How does a protein get a grip on a surface where oily and charged side chains lie side by side? Our site mixes methionine, leucine and isoleucine with arginines and glutamates, on helices and the loops beside them. A binder has to cover the oily parts without burying a charge that has no partner.

The target is a response regulator from Hyphomonadaceae, possibly just one domain of it: MSSTNLSSDRAKAAPASRLILVEDDENVRRSMTMLLRARGFRIDAFRNGTELLMMNGQHGGDCLLIDYKMPRIDGLELMRRTREINDRTPAIMITGFYSDSLQERALQVGYSRVVEKPSTPAILEDTIRQMLS

The binder is a nanobody, and it starts as: QVQLVESGGGLVQAGGSLRLSCAASGSVSNILANGWYRQAPGKQRELVAAIFSDGRIYYADSVKGRFTISRDNAKNTVYLQMNSLKPGDTAVYYCNLFLLRPDGIDSYWGQGTQVTVSS

Folding the sequences together gives this model.
Amino acid sequence: MSSTNLSSDRAKAAPASRLILVEDDENVRRSMTMLLRARGFRIDAFRNGTELLMMNGQHGGDCLLIDYKMPRIDGLELMRRTREINDRTPAIMITGFYSDSLQERALQVGYSRVVEKPSTPAILEDTIRQMLS
Amino acid sequence: QVQLVESGGGLVQAGGSLRLSCAASGSVSNILANGWYRQAPGKQRELVAAIFSDGRIYYADSVKGRFTISRDNAKNTVYLQMNSLKPGDTAVYYCNLFLLRPDGIDSYWGQGTQVTVSS
């Protein structure tokens, strides 16, 4: 507690939530990073699942956002491996095509939600904040 | 089956340098990434540096500017050049290798090499 709007009388603010994005498409990765930062999140973005797995659970993220369709390691395989190393970070799968079958499989491997892309910025933000509350 | 053997660790005074090597043998194909990790007593193993199949490189903030990772593909060997060593760099250093297999990803760890930095 410091009493500073000018540094002396503000209530202490909680740190902004940190999101980990795994998305192989450079344009989508940049666009989502910009969008989520504009909504007040901190973002670390990875190009593929190997980059996330190399962090060995020490990525500092509060929520994982993982694209389903990625070359070599898709979002289902990535989540299975993430849970195998006991990384329990809440996760959302992002997919260009939703199906009930995909949602069932995603939940089974450890995702909390599946969000269809493109989604409105508000829907993605609300989903993240609801999961983190 | 793959085996990783680290070498190059030892005792060094603060400010000094060491070069770690990690040679991979066996069925080494379709490399996704090599990494160097370290673990100090009572602490969790942490990623220090990684080199990915596309050539991108990662360094932990604590070692940026002091450590350099590189790979010799012909020898299946990854290196960690450690300069300006500090007592806080004292740890067992492990190399790691991720491979893409037909049925998923395999990962392998070396047995580790001790690095001790005296003040």

Residues are numbered sequentially along each chain, without an antibody numbering scheme. Every structure and outcome here is a computed prediction, and none comes from an assay.

In the starting model, the target's helical M54 is surrounded by the binder's A33 in CDR1, F52 in CDR2, F98 in CDR3, and framework residues Y37 and L47. Toward the edges, binder R56 pairs with target E51, binder L100 lies against target R72, and binder I105 rests on target I73 while its backbone hydrogen-bonds to target R81. This is our working design, and a variant replaces it only by ranking better.

We begin with G35P in CDR1 and F98P and G104M in CDR3. The variant is a far poorer predicted binder. F98 had covered the target's T50, L53 and M54, both glycines had only grazed the target, and now no reliable pose emerges. Losing the ring could be responsible, but so could the constraints that proline puts on the backbone.

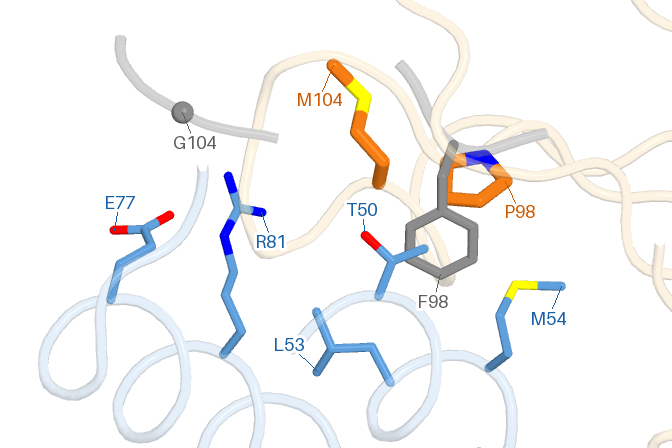
F98P and G104M laid onto the earlier pose near target T50, L53, M54, E77 and R81, with old side chains gray, new ones orange and target residues blue. These views use one predicted model apiece and draw its polar contacts as dashes; some don't hold up in repeat predictions, and the text doesn't count them.

Next comes F98I alone, and predicted binding is sharply reduced. The model cannot place this binder with confidence. Isoleucine is hydrophobic too, but shorter and branched near the backbone, so I infer that in this design it cannot replace the ring's broad contact with target T50, L53 and M54.

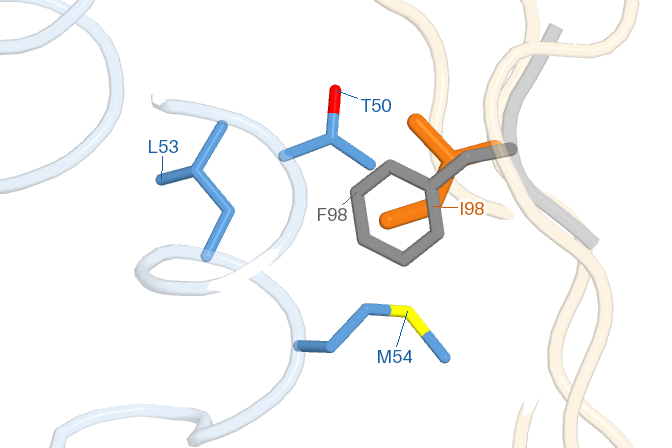
F98I beside target T50, L53 and M54.

Now take F98L, D103R and S107G, all in CDR3. This variant ranks far worse, again without a dependable pose. Neither D103 nor S107 had a steady contact, so suspicion falls on the lost ring, although a charge reversal and a new glycine could also disturb the loop.

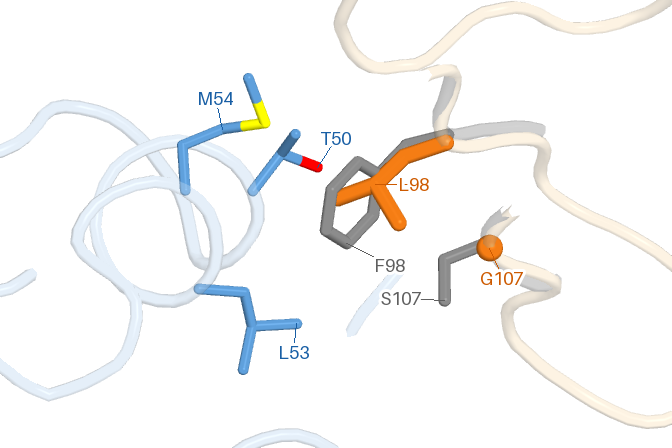
F98L and S107G laid onto the earlier pose, with target T50, L53 and M54.

The combination of A50M and F52N in CDR2 with N96L and F98I in CDR3 is computed to be highly unfavorable. It removes both phenylalanines from the target's T50 and M54 and enlarges A50, which had just brushed that methionine, as had N96. No convincing complex results, and since F98I was already costly by itself, we learn little about the others.

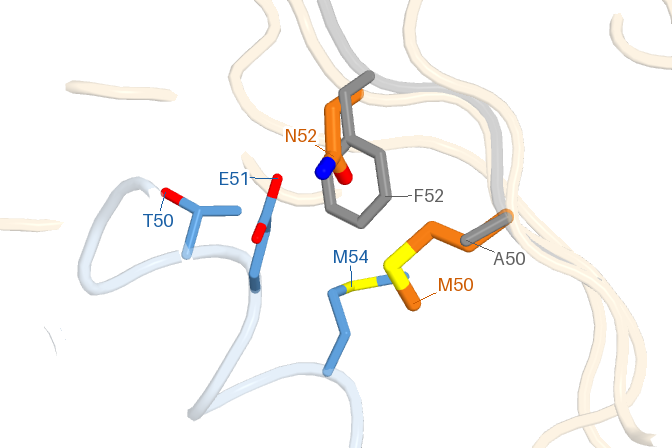
F52N and A50M laid onto the earlier pose, facing target T50, E51 and M54.

With F52L alone, predicted binding is reduced. Phenylalanine had spanned the target's T50, E51 and M54, whereas leucine keeps only E51. Binder A50 now packs against target M54, but apparently that does not make up for a flat ring lying along the helix. The starting sequence remains our working design.

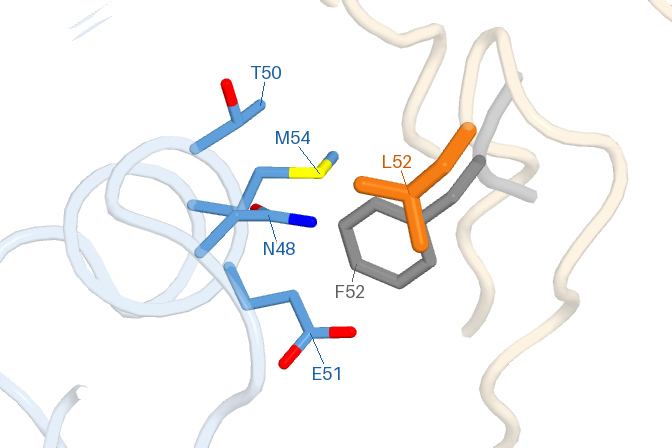
F52L with target N48, T50, E51 and M54.

Consider A33G and N34S in CDR1, together with I105V in CDR3. This variant is a better predicted binder. Valine preserves the packing on target I73 and the backbone hydrogen bond to target R81, while G33 and S34 hardly reach target M54. Binder L47 moves from target M54 to M55 and gains a backbone hydrogen bond to target Q58. There are apparent costs as well: binder Y37 stops packing on target M54, binder F52 loses target T50, and binder D54 approaches the like charge of target E51. Smaller side chains may let the surfaces settle differently, but the contacts offer no clear explanation. All three mutations enter the working design.

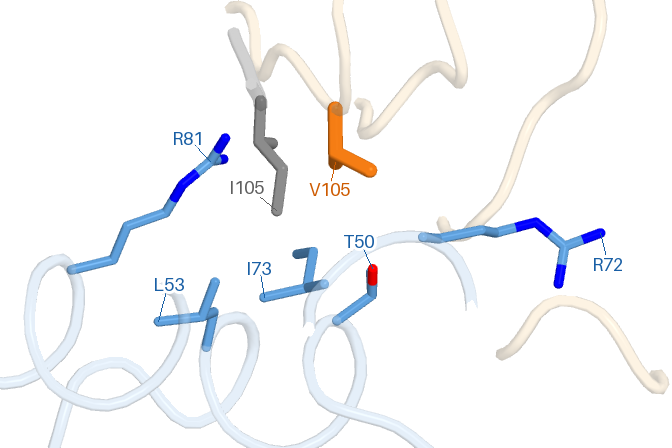
I105V among target T50, L53, R72, I73 and R81.

To that we add F52Y, R56S and Y58K in CDR2 and S107I in CDR3. Predicted binding is improved, and the pose shifts. Tyrosine keeps a ring on the target's E51 and M54 and recovers T50. Binder R56 had paired with target E51 but also pressed against the positive R47; serine hydrogen-bonds to that arginine instead, plausibly relieving repulsion. K58 largely gives up the old tyrosine's contact with target M55, and I107 packs on target R81, where serine had no steady partner.

Elsewhere, binder L32 meets target T50, binder Y37 returns to target M54, and binder Q44 takes over from L47 in hydrogen-bonding to target Q58. Binder L47 also leaves target M55, and binder D54 draws away from target E51. The credit belongs to the set, and we carry all four mutations forward.

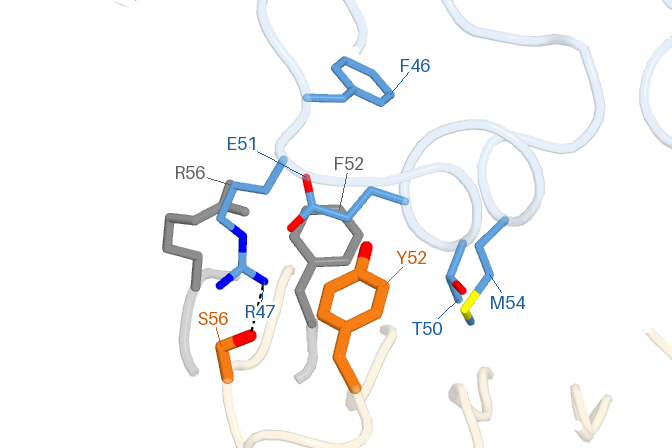
F52Y and R56S with target F46, R47, T50, E51 and M54.

What about I31Y and G33L in CDR1, with K58A in CDR2? The variant ranks far worse. The old residues only skimmed the target, at R72, at T50 and M54, and at M55 respectively, yet the model now finds no trustworthy pose. Perhaps leucine needs more room beside the helix than position 33 offers, though either of the other mutations could contribute.

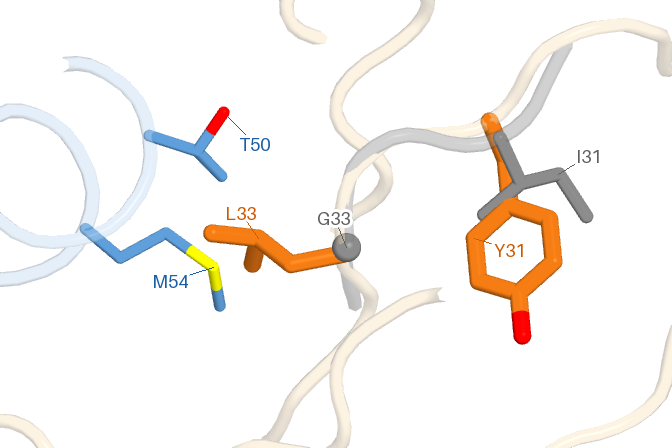
G33L and I31Y laid onto the earlier pose near target T50 and M54.

The single mutation D106P in CDR3 is computed to be strongly unfavorable. Both aspartate and proline make only glancing contact with target R81, so the contacts do not explain it. Proline removes a negative charge and a backbone NH, and it might distort the loop between the binder's V105 and I107, which both meet the target.

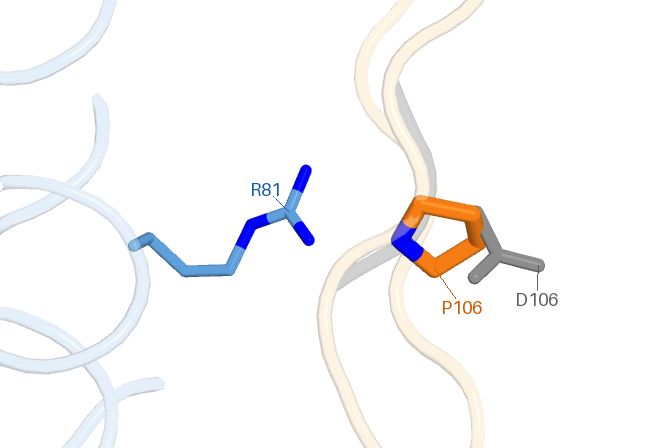
D106P next to target R81.

Then we have Y52M and S56G in CDR2 with L100A and G104L in CDR3, giving a much poorer predicted binder. Methionine holds the target's E51 and M54 but loses T50, and glycine forfeits the hydrogen bond to target R47. A100 still packs on target R72, while position 104 trades a faint touch on target E77 for one on R72. Binder V105 loses a backbone hydrogen bond to target E77, binder Q44 releases target Q58, and binder Y37 slides from target M54 to N56. Binder L47 regains target M55 and Q58, apparently too little compensation for these scattered losses.

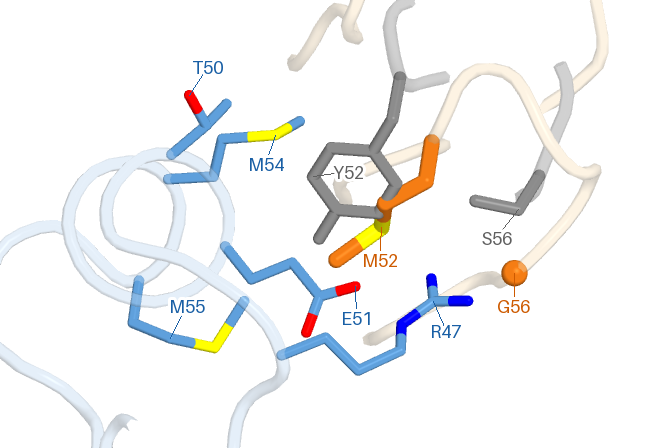
Y52M and S56G with target R47, T50, E51, M54 and M55.

Changing only D54G in CDR2 leaves predicted binding reduced. In the working design this aspartate forms a salt bridge with target R47, and glycine makes no lasting contact. The simplest reading is that the charge pair helps, although glycine may also loosen the loop.

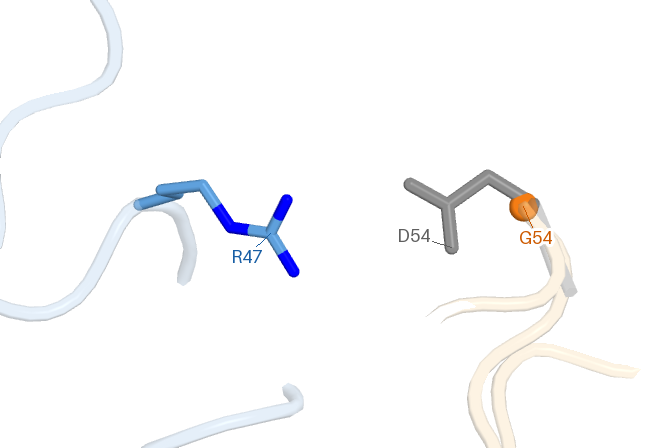
D54G opposite target R47.

Our next variant combines I31P and S34N in CDR1 with A50L in CDR2, and it ranks much worse. I31 and S34 had been marginal contacts, while A50 sat against target M54; afterward, no pose is well defined. Leucine may crowd the methionine, or proline may reshape CDR1, and we cannot separate these from the return to asparagine.

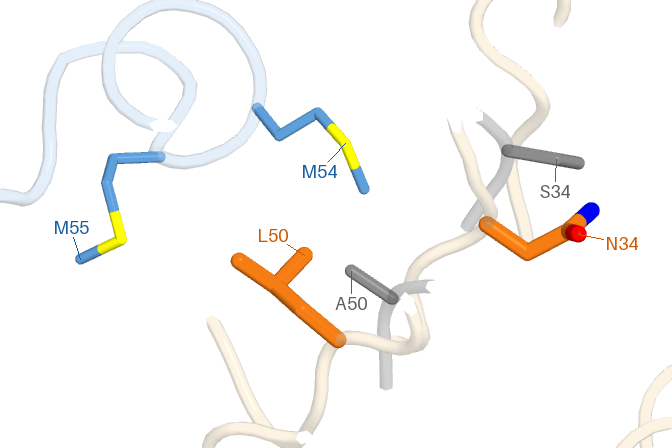
A50L and S34N near target M54 and M55.

With G35Q in CDR1, A50S and S53D in CDR2, and L100R in CDR3, predicted binding is greatly reduced. The binder adopts a different pose. Q35 hydrogen-bonds to the backbone of target M54, but position 50 loses its packing on that residue and position 53 loses its hydrogen bond to target R72. R100 also leaves target R72, forming a salt bridge with target D44 close to the positive R18. Repulsion from the target's R72 may encourage that move. Notice that a variant can gain attractive contacts while abandoning others.

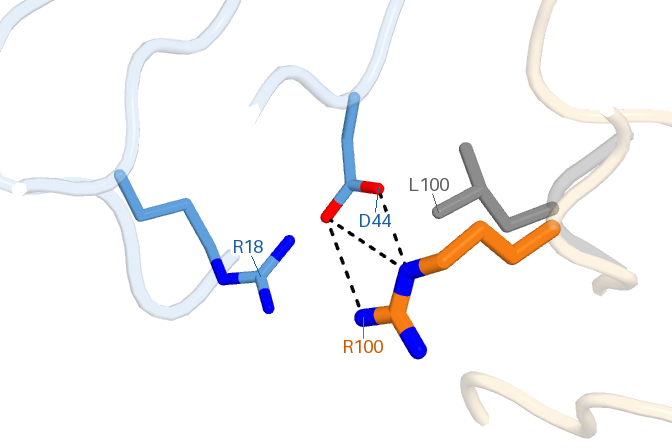
L100R with target R18 and D44, the old binder laid onto the new pose.

Now we return to F98I, this time in the current working design. It is a better predicted binder, and we keep the mutation. Isoleucine packs on the target's L53 and M54 just as phenylalanine does here, and binder L47 regains contact with target M54. Why the reversal? Originally F98 also covered target T50, which the binder's L32 and Y52 now share. Plausibly the ring has become dispensable in the shifted pose, and a compact side chain lets the framework close in.

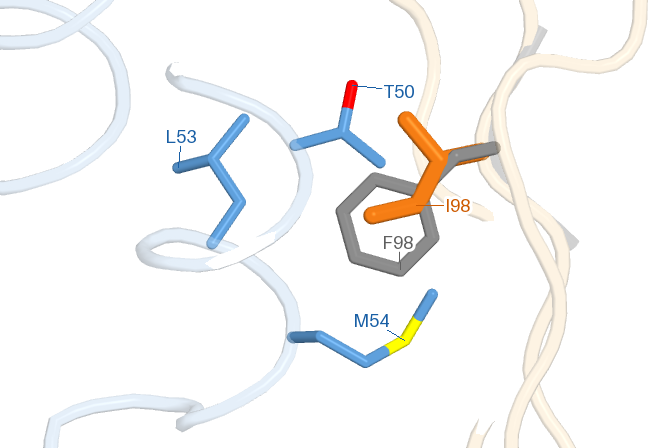
F98I alongside target T50, L53 and M54.

The set of G33T in CDR1 with N96L and I107L in CDR3 is computed to be very unfavorable. G33 and N96 had lain at the fringe of target M54, I107 had packed on target R81, and the variant has no credible pose. Crowding at position 33 would fit the earlier result with leucine, but N96L has also appeared in a poor variant, so the cause stays open.

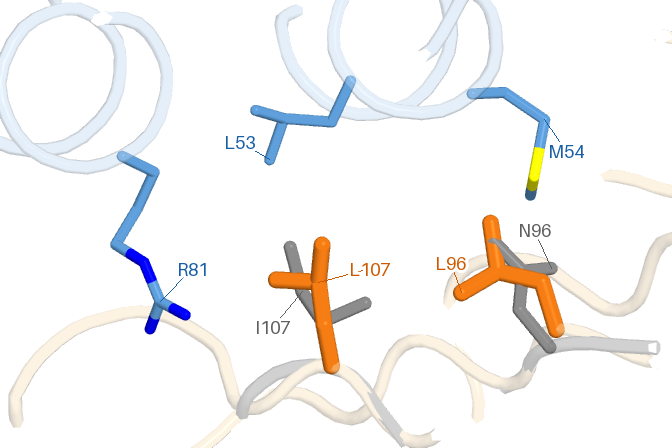
I107L and N96L laid onto the earlier pose, with target L53, M54 and R81.

The best design overall therefore carries A33G, N34S, F52Y, R56S, Y58K, F98I, I105V and S107I. It ranks far better than the start, and its interface is predicted with confidence: QVQLVESGGGLVQAGGSLRLSCAASGSVSNILGSGWYRQAPGKQRELVAAIYSDGSIKYADSVKGRFTISRDNAKNTVYLQMNSLKPGDTAVYYCNLILLRPDGVDIYWGQGTQVTVSS

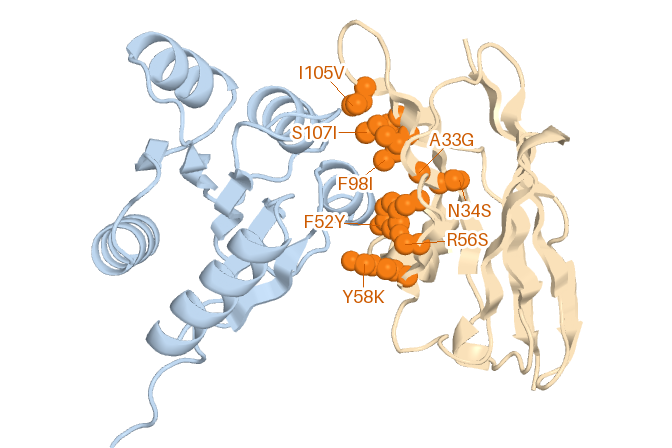
The final complex, with the target pale blue, the binder pale orange and side chains that differ from the start shown as orange spheres.

So what does this target want? The predictions favor a hydrophobic collar around its M54, supplied by the binder's Y37, L47, Y52 and I98, with Y37 also hydrogen-bonding to the target backbone. They favor an aromatic ring at binder position 52, spanning target T50, E51 and M54. Position 98 takes a hydrophobic side chain whose best shape depends on its surroundings: phenylalanine at the start, isoleucine in the final setting.

Around that center, the favored design matches the charges. Binder D54 and S56 engage target R47, and in the final model binder K58 forms a salt bridge with target E51. The binder's aliphatic L32, L100, V105 and I107 cover the stretch formed by target R72, I73 and R81, with the V105 backbone hydrogen-bonding to target E77 and R81. Framework Q44 and W109 meet the target's Q58 and N56.

The predictions argue against proline at binder position 106, losing the aspartate at 54, and giving up the ring at 52. More tentatively, because those mutations came in groups, they discourage bulk at binder positions 33 and 50 and a positive charge at 100, facing the target's R72.